The target was a ferritin-like diiron domain-containing protein, and the binding site lay across the outer faces of its helices. The binder was a 67-residue minibinder that presented two helices and their connecting loop.

Target sequence: MEFKKSKTLENLKAGFAGESQANRRYLYFSLKADEEGQQEISQVFRSTADGETAHAFGHLKYLATVGDPVTGEPIGTTEQNLKSAIAGETYEYSQMYPGFAKVARDEGFEDIAHWFEILSKAEKSHAKKYEETLGKLKTTN

Starting binder sequence: SNLTKAQKEIALAISYKEFKAAMKALEDFIRENPEDDADDPQFDAHLDRVEGLQAIVDLLIWELARQ

The predicted pose of the binder on its target:
Amino acid sequence: MEFKKSKTLENLKAGFAGESQANRRYLYFSLKADEEGQQEISQVFRSTADGETAHAFGHLKYLATVGDPVTGEPIGTTEQNLKSAIAGETYEYSQMYPGFAKVARDEGFEDIAHWFEILSKAEKSHAKKYEETLGKLKTTN
Amino acid sequence: SNLTKAQKEIALAISYKEFKAAMKALEDFIRENPEDDADDPQFDAHLDRVEGLQAIVDLLIWELARQ
Repeated sequence: MEFKKSKTLENLKAGFAGESQANRRYLYFSLKADEEGQQEISQVFRSTADGETAHAFGHLKYLATVGDPVTGEPIGTTEQNLKSAIAGETYEYSQMYPGFAKVARDEGFEDIAHWFEILSKAEKSHAKKYEETLGKLKTTN
Repeated sequence: SNLTKAQKEIALAISYKEFKAAMKALEDFIRENPEDDADDPQFDAHLDRVEGLQAIVDLLIWELARQ
């Protein structure tokens, strides 16, 4: 069976997303534990979060053979990775977050809509930064 | 880093407190300037501070996790 059409590929994507989310969730939990004076518990969250990063990169190693699991663009070289990051950031600022903000506002969640609008602006800033970086790479290589 | 575990914990607490303040400042700036564009140097300055503090927090957590 061709890997590109396999259920195993879809499972790798789900695992990568789940492990990446677990990493950020556990870091968030560790910071709360610190604020509560529970440093020993915070350290458990920190160490398990570090492990989730290793798991996520393990999944990404296999996913990279067919492209960026988010954008579908080729990845591997720095130039390819920059182009894929630009594609992802551009979709996020031009379509995804503006759409999320509109839905949130239509549903009456003004603070959350505002948050999505901030993120849209931040992703636009990231896209511009990556575009500038890609330009520098092409002129120095 | 050259910091002890105790120094990293102190630095982490300080850096995270500053991160939360920087996030609030960014949110307040956008509320006061709702038509501001991502090309505005003031927006960029707020964003850079938030992301820089997050990077420091991430580094300290990563180092503490490996102690």

The site combined nonpolar target residues, including Leu31, Trp115 and Ile118, with charged ones such as Arg24, Glu35, Arg46, Asp50 and a run of lysines from Lys121 to Lys129. All structures and effects on binding described here came from computational prediction, not from laboratory measurement. Each trial made one or two substitutions in the parent, meaning the best binder design up to that point.

## Trial 1: Lys20Arg and Asp58Trp

Binder Lys20, on the first helix, formed a salt bridge with target Glu35, and Asp58, on the second, formed one with target Arg24. The predicted takeaway for this pair was that binding deteriorated sharply. The variant could not be placed reliably on the target. Arginine preserves a charge whereas tryptophan removes one and adds bulk, so Asp58Trp was the likelier cause, although neither was tested alone.

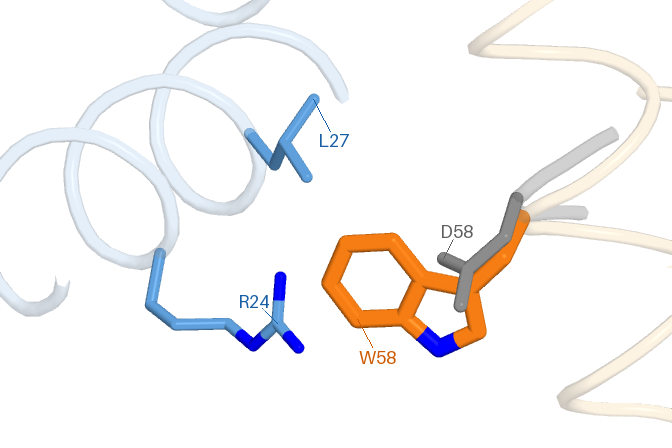
Asp58Trp near target Arg24 and Leu27, with the old side chain gray, the new one orange and target residues blue. Each close-up shows one of several predicted models, with close polar atoms joined by dashes; some don't hold up in repeat predictions, and the text doesn't count them.

## Trial 2: Glu9Asp and Trp62Ser

Glu9, on the binder's first helix, hydrogen-bonded to target Gln39 and paired with Arg46, while lying near the like-charged Asp34. Binder Trp62 only grazed target Asp50. Versus the parent, the variant was predicted to be about an equally good binder, and it was not kept. Asp9 scarcely reached its partners and Ser62 had none, but binder Ala65 gained a backbone hydrogen bond to target Gln43. Losses and gains may have cancelled.

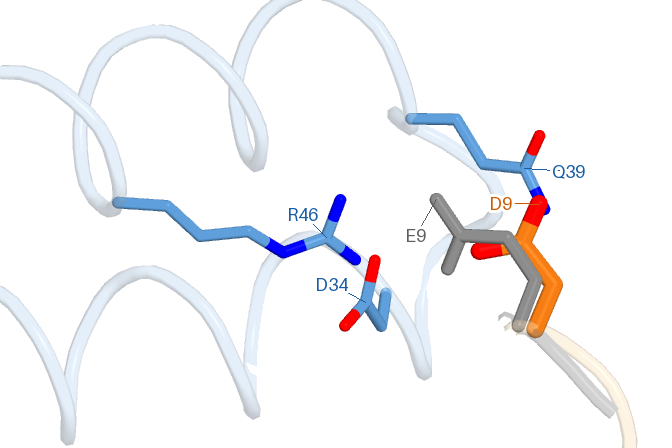
Glu9Asp beside target Asp34, Gln39 and Arg46.

## Trial 3: Phe43Ala and Glu51Lys

On the binder's second helix, Phe43 rested against target Lys121, and Glu51 hydrogen-bonded to target His126. In models of the complex, the variant bound less favorably than the parent. No dependable arrangement emerged. Removing the aromatic ring or placing a positive charge near the target's lysines could each have been responsible.

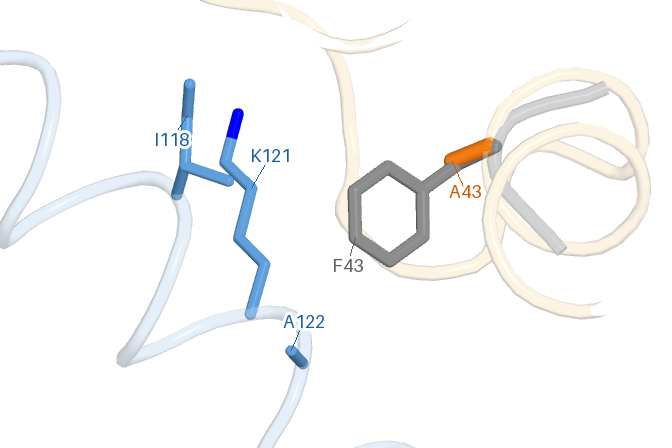
Phe43Ala laid onto the parent's pose, with target Ile118, Lys121 and Ala122.

## Trial 4: Leu26Gln and Asp48Glu

Binder Leu26, on the first helix, lay against target Ile118, and Asp48, on the second, formed a salt bridge with target Lys129. For binding, the pair was predicted to be detrimental. The new contacts were uncertain. A polar amide plausibly suited the isoleucine poorly, though lengthening the acid may also have disturbed its bridge.

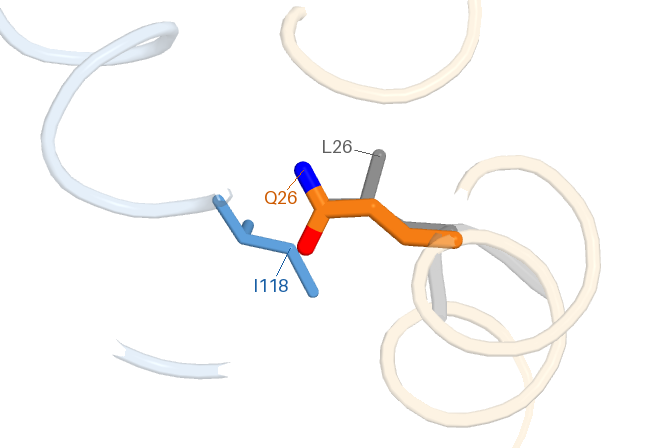
Leu26Gln beside target Ile118.

## Trial 5: Glu51Asn and Trp62Lys

Binder Glu51 both touched and hydrogen-bonded to target His126, whereas Trp62 made only glancing contact with target Asp50. The computed result was that binding deteriorated, and the binder's position became unclear. Because serine had been tolerated at position 62, suspicion fell on the shorter, uncharged Asn51, without excluding the added lysine.

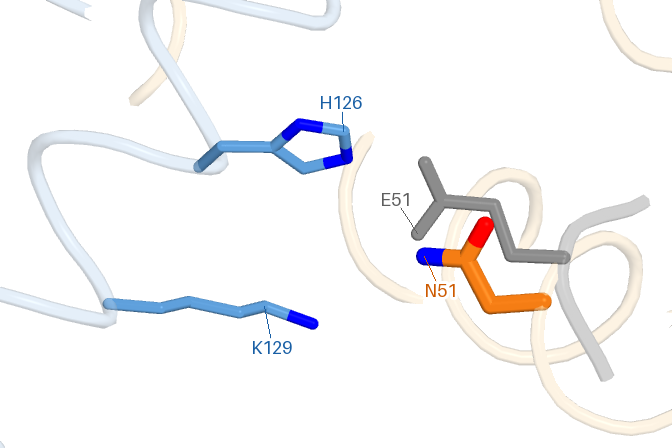
Glu51Asn near target His126 and Lys129.

## Trial 6: Leu47Phe and Ile61Arg

Along the binder's second helix, Leu47 sat against target Ala122, and Ile61 against target Leu31 and Arg46. Versus the parent, this variant was predicted to be much the weaker binder. It had no trustworthy placement. Phenylalanine may have crowded the alanine surface, and the new arginine may have been repelled by the target's own.

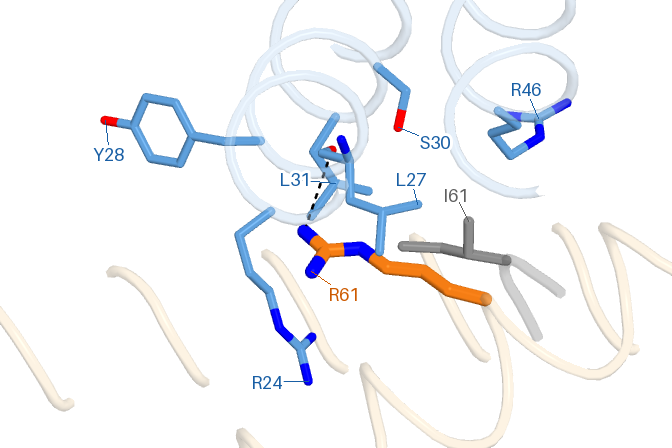
Ile61Arg among target Arg24, Leu27, Tyr28, Ser30, Leu31 and Arg46.

## Trial 7: Tyr16Met and Leu64Phe

Binder Tyr16, on the first helix, covered target Leu31. Binder Leu64, late in the second, leaned on target Arg46 and made a backbone hydrogen bond to target Gln43. In the modelled complex, the variant bound far less favorably than the parent. Its contacts could not be assigned. Both replacements were hydrophobic, which suggested that shape mattered at one or both positions.

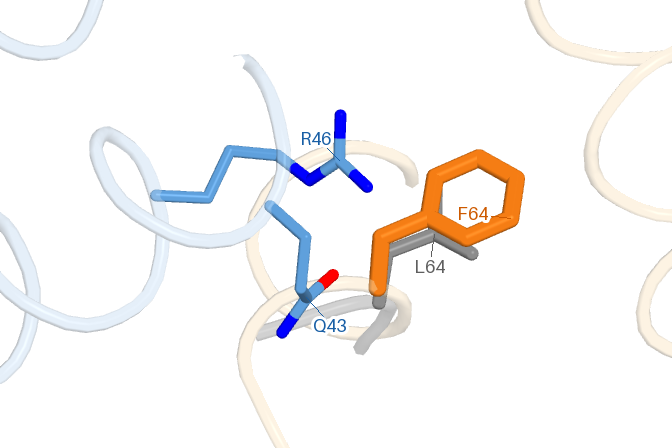
Leu64Phe beside target Gln43 and Arg46.

## Trial 8: Glu9Asp and Leu12Phe

Binder Glu9 engaged target Gln39 and Arg46, while Leu12, a helical turn away, brushed target Leu31, Asp34 and Arg46. For predicted binding, the combination was detrimental, and it left the geometry unresolved. Glu9Asp had been tolerated in trial 2, so the bulkier Phe12 was the more probable cause.

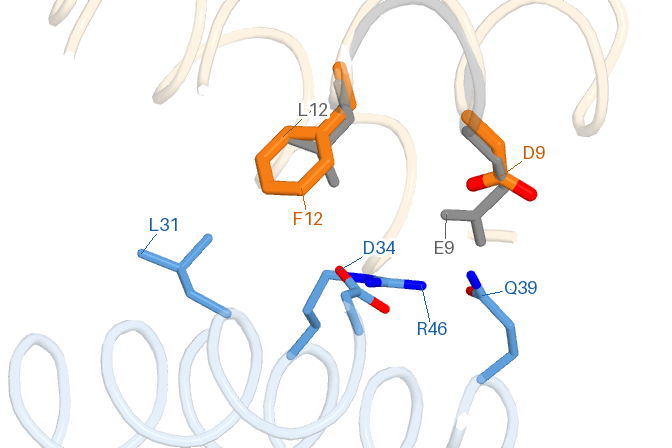
Glu9Asp and Leu12Phe with target Leu31, Asp34, Gln39 and Arg46.

## Trial 9: Tyr16Met

This substitution alone replaced the binder ring lying on target Leu31. The takeaway from the prediction was that binding deteriorated. No reliable complex resulted, but a flexible methionine presumably could not reproduce the ring's broad surface. The larger loss in trial 7 suggested that Leu64Phe had added a cost there.

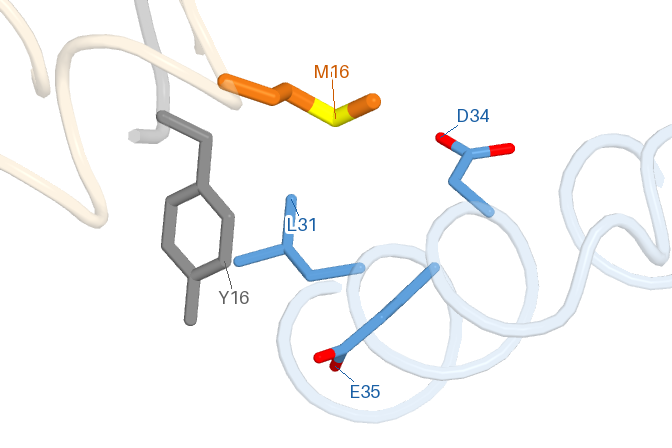
Tyr16Met near target Leu31, Asp34 and Glu35.

## Trial 10: Ile30Val and Asp36Ala

Binder Ile30, late in the first helix, touched target His114 and Ile118, and Asp36, in the loop, made a backbone hydrogen bond to target Lys121. Versus the parent, the variant was predicted to be the stronger binder, and it became the new parent.

Val30 kept both contacts and added target Lys121, while Ala36 retained the backbone bond, which needed no carboxylate. Binder Pro34 gained a backbone hydrogen bond to the same lysine, and Ala38 met target Ser125. The smaller side chains may together have let the loop settle closer.

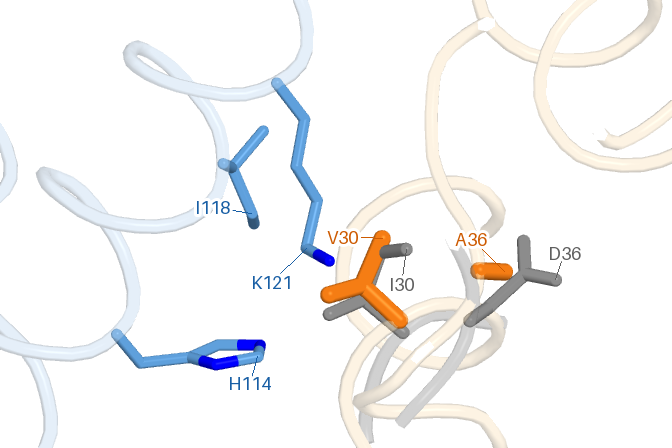
Ile30Val and Asp36Ala with target His114, Ile118 and Lys121.

## Trial 11: Ile61Gln

Binder Ile61 lay against target Leu31 and Arg46. In models of the complex, the glutamine variant bound more favorably than the parent, and it was carried forward. Gln61 kept target Leu31, exchanged Arg46 for Leu27, and hydrogen-bonded to the Leu27 backbone. Its longer reach, its amide or both could have accounted for the gain.

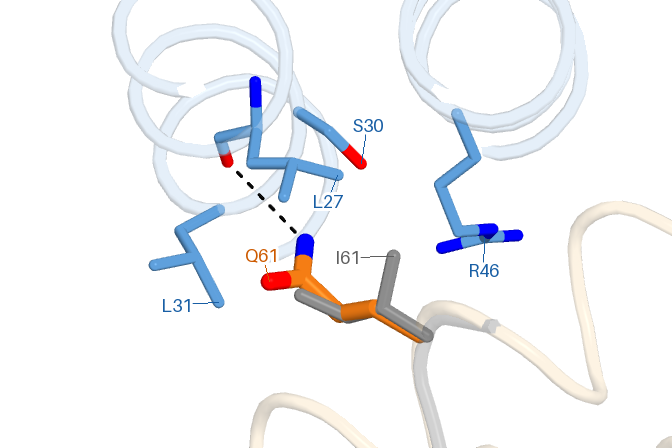
Ile61Gln among target Leu27, Ser30, Leu31 and Arg46.

## Trial 12: Gln7Glu and Arg66Gln

Binder Gln7 had no lasting contact with the target, while Arg66, near the binder's C terminus, formed a salt bridge with target Asp50. For binding, the pair was predicted to be beneficial, and both substitutions were kept. Gln66 held target Asp50 by a hydrogen bond, Glu7 remained unengaged, and binder Arg31 regained a salt bridge with target Asp111. A more negative binder may have suited this largely basic site, but the two contributions were not separated.

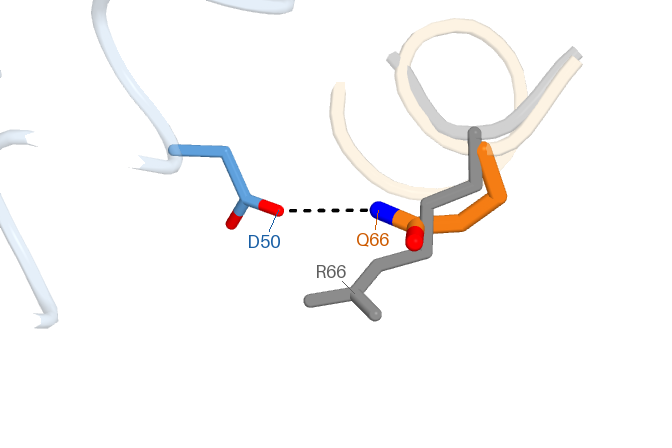
Arg66Gln beside target Asp50.

## Trial 13: Gln61Met

Binder Gln61 touched target Leu27 and Leu31 and hydrogen-bonded to the backbone of the former. The predicted takeaway was that binding held steady, so glutamine stayed. Methionine contacted both leucines without the hydrogen bond. The advantage over isoleucine therefore seemed to lie in an uncharged, flexible side chain reaching target Leu27.

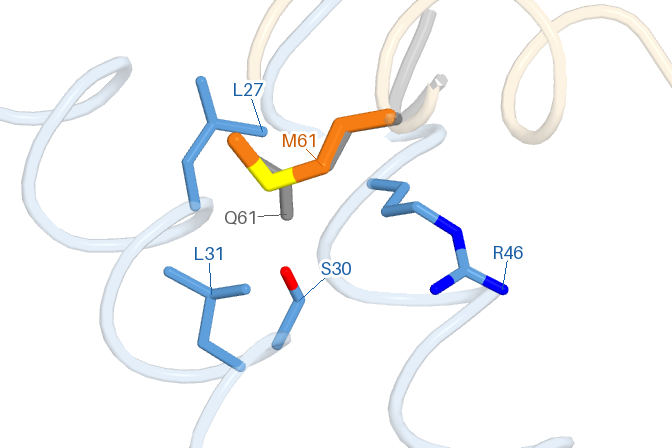
Gln61Met among target Leu27, Ser30, Leu31 and Arg46.

## Trial 14: Ala38Glu

Ala38, in the binder's loop, nestled against target Lys124 and Ser125. Versus the parent, the variant was expected to bind about equally well, and it was set aside. Glu38 formed salt bridges with target Lys124 and Lys128, but binder Asp37 lost its own bridge to that Lys124, and binder Val30 lost contact with target Lys121. The neighboring acids apparently competed, so new interactions largely replaced old ones.

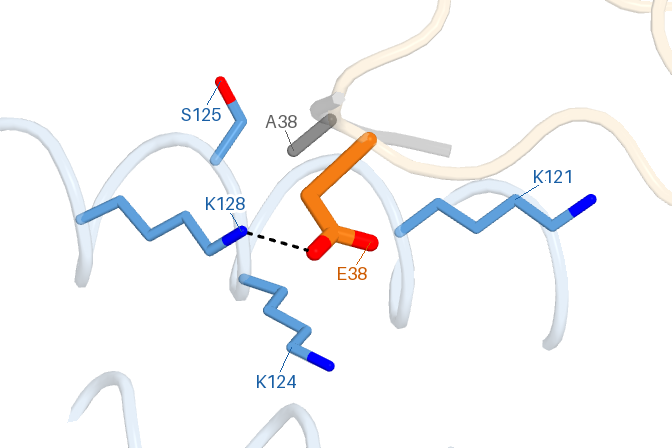
Ala38Glu with target Lys121, Lys124, Ser125 and Lys128.

## Trial 15: Gln54Trp and Gln66Asn

On the binder's second helix, Gln54 skimmed target Arg24, and Gln66 hydrogen-bonded to target Asp50. In the computed complex, the variant bound less favorably than the parent. Trp54 reached target Leu31, but the shorter Asn66 lost the hydrogen bond. That loss, or the cost of accommodating an indole ring, may have outweighed the extra packing.

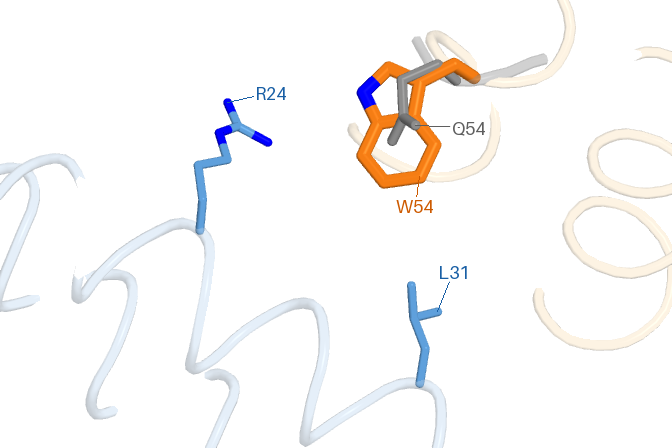
Gln54Trp near target Arg24 and Leu31.

## Trial 16: Glu51Asp

In this parent, binder Glu51 touched and hydrogen-bonded to target His126 and formed a salt bridge with target Lys129. For predicted binding, shortening it was neutral, and glutamate was retained. Asp51 kept only the hydrogen bond, while binder Phe43 gained contact with target Ala122. An acid able to reach the histidine appeared sufficient.

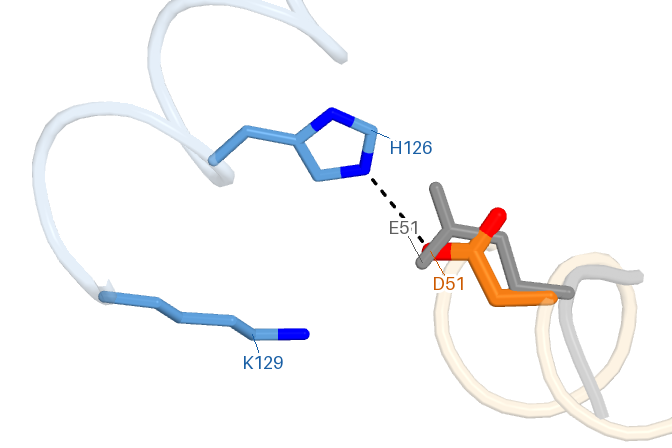
Glu51Asp beside target His126 and Lys129.

## Trial 17: Ala38Glu and Glu51Leu

Binder Ala38 rested on target Lys124 and Ser125, and Glu51 engaged target His126 and Lys129. The modelled result was that binding deteriorated. Glu38 again bridged two target lysines at the expense of binder Asp37, while Leu51 hardly met the histidine. Since Ala38Glu alone had been neutral, losing the polar interactions at position 51 was the likely cause, despite a new hydrogen bond from binder Gln61 to target Ser30.

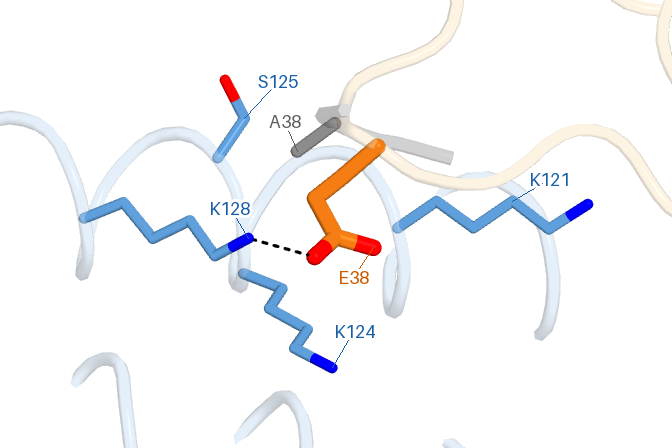
Ala38Glu facing target Lys121, Lys124, Ser125 and Lys128.

## Trial 18: Asp37Trp and Val57Glu

Binder Asp37, in the loop, paired with target Lys124, and Val57, on the second helix, lightly touched target Leu31. Versus the parent, the variant was predicted to be the weaker binder. Trp37 gave up the salt bridge and spread over target Glu117, Ile118 and Lys121, while binder Glu27 lost its backbone hydrogen bond to target His114 and its contact with target Ile118. The ring may have displaced the first helix, and Glu57 placed a charge beside a nonpolar leucine.

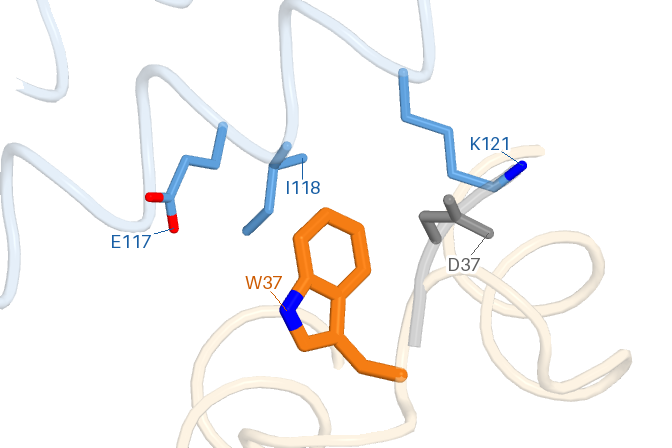
Asp37Trp with target Glu117, Ile118 and Lys121, the parent laid onto the variant's pose.

## Trial 19: Met23Val and Asp44Asn

Binder Met23, on the first helix, lay on target Trp115, and Asp44, on the second, only just reached target Ser125. In models of the complex, the variant bound more favorably than the parent and replaced it. Val23 kept the tryptophan contact, and Asn44 hydrogen-bonded to the serine. Binder Phe43 and Val57 gained packing against target Ala122 and Leu31, respectively, although binder Glu9 lost packing against target Gln39. The compact valine, the new bond or both may have improved how the helices sat.

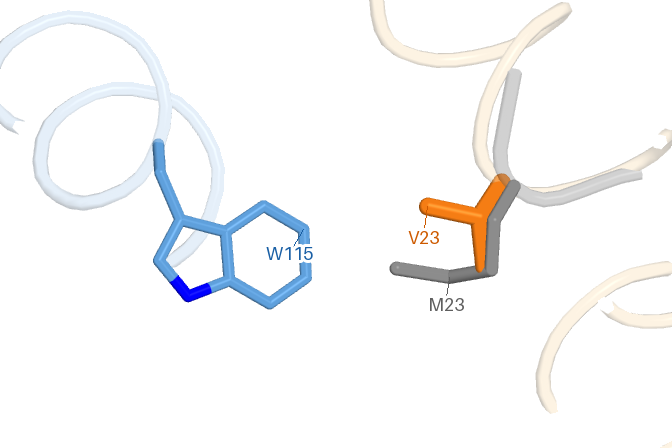
Met23Val beside target Trp115.

## The resulting design

The best design overall came from trial 19 and was predicted to bind far better than the start. It carried Gln7Glu, Met23Val, Ile30Val, Asp36Ala, Asp44Asn, Ile61Gln and Arg66Gln.

Final binder sequence: SNLTKAEKEIALAISYKEFKAAVKALEDFVRENPEADADDPQFNAHLDRVEGLQAIVDLLQWELAQQ

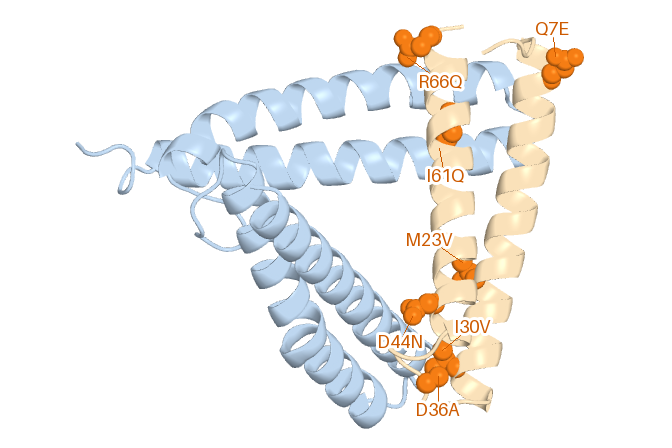
The final complex, with the target pale blue, the binder pale orange and side chains that differ from the start as orange spheres.

The predictions favored close coverage of two nonpolar patches. Target Leu27 and Leu31 were best served by binder Tyr16, Val57 and a flexible, uncharged glutamine or methionine at 61. Target Trp115, Ile118 and Ala122 were met by binder Val23, Leu26, Val30, Phe43 and Leu47, with the loop making backbone hydrogen bonds to target Lys121.

Around these patches, the favored design supplied polar partners. Binder Lys20 faced target Glu35, and acids at binder positions 37, 39, 51 and 58 faced target Lys124, Lys128, His126 and Arg24, respectively. Amides at binder positions 44 and 66 hydrogen-bonded to target Ser125 and Asp50.

The predictions disfavored replacing the binder's Tyr16 with methionine. On the less certain evidence of paired substitutions, they also disfavored removing the acids at 51 or 58, removing the ring at 43, making 26 polar, charging 57 or 61, and introducing aromatic bulk at 12, 37, 47, 54 or 64. Added rings and salt bridges brought no predicted gain when existing interactions were lost alongside them.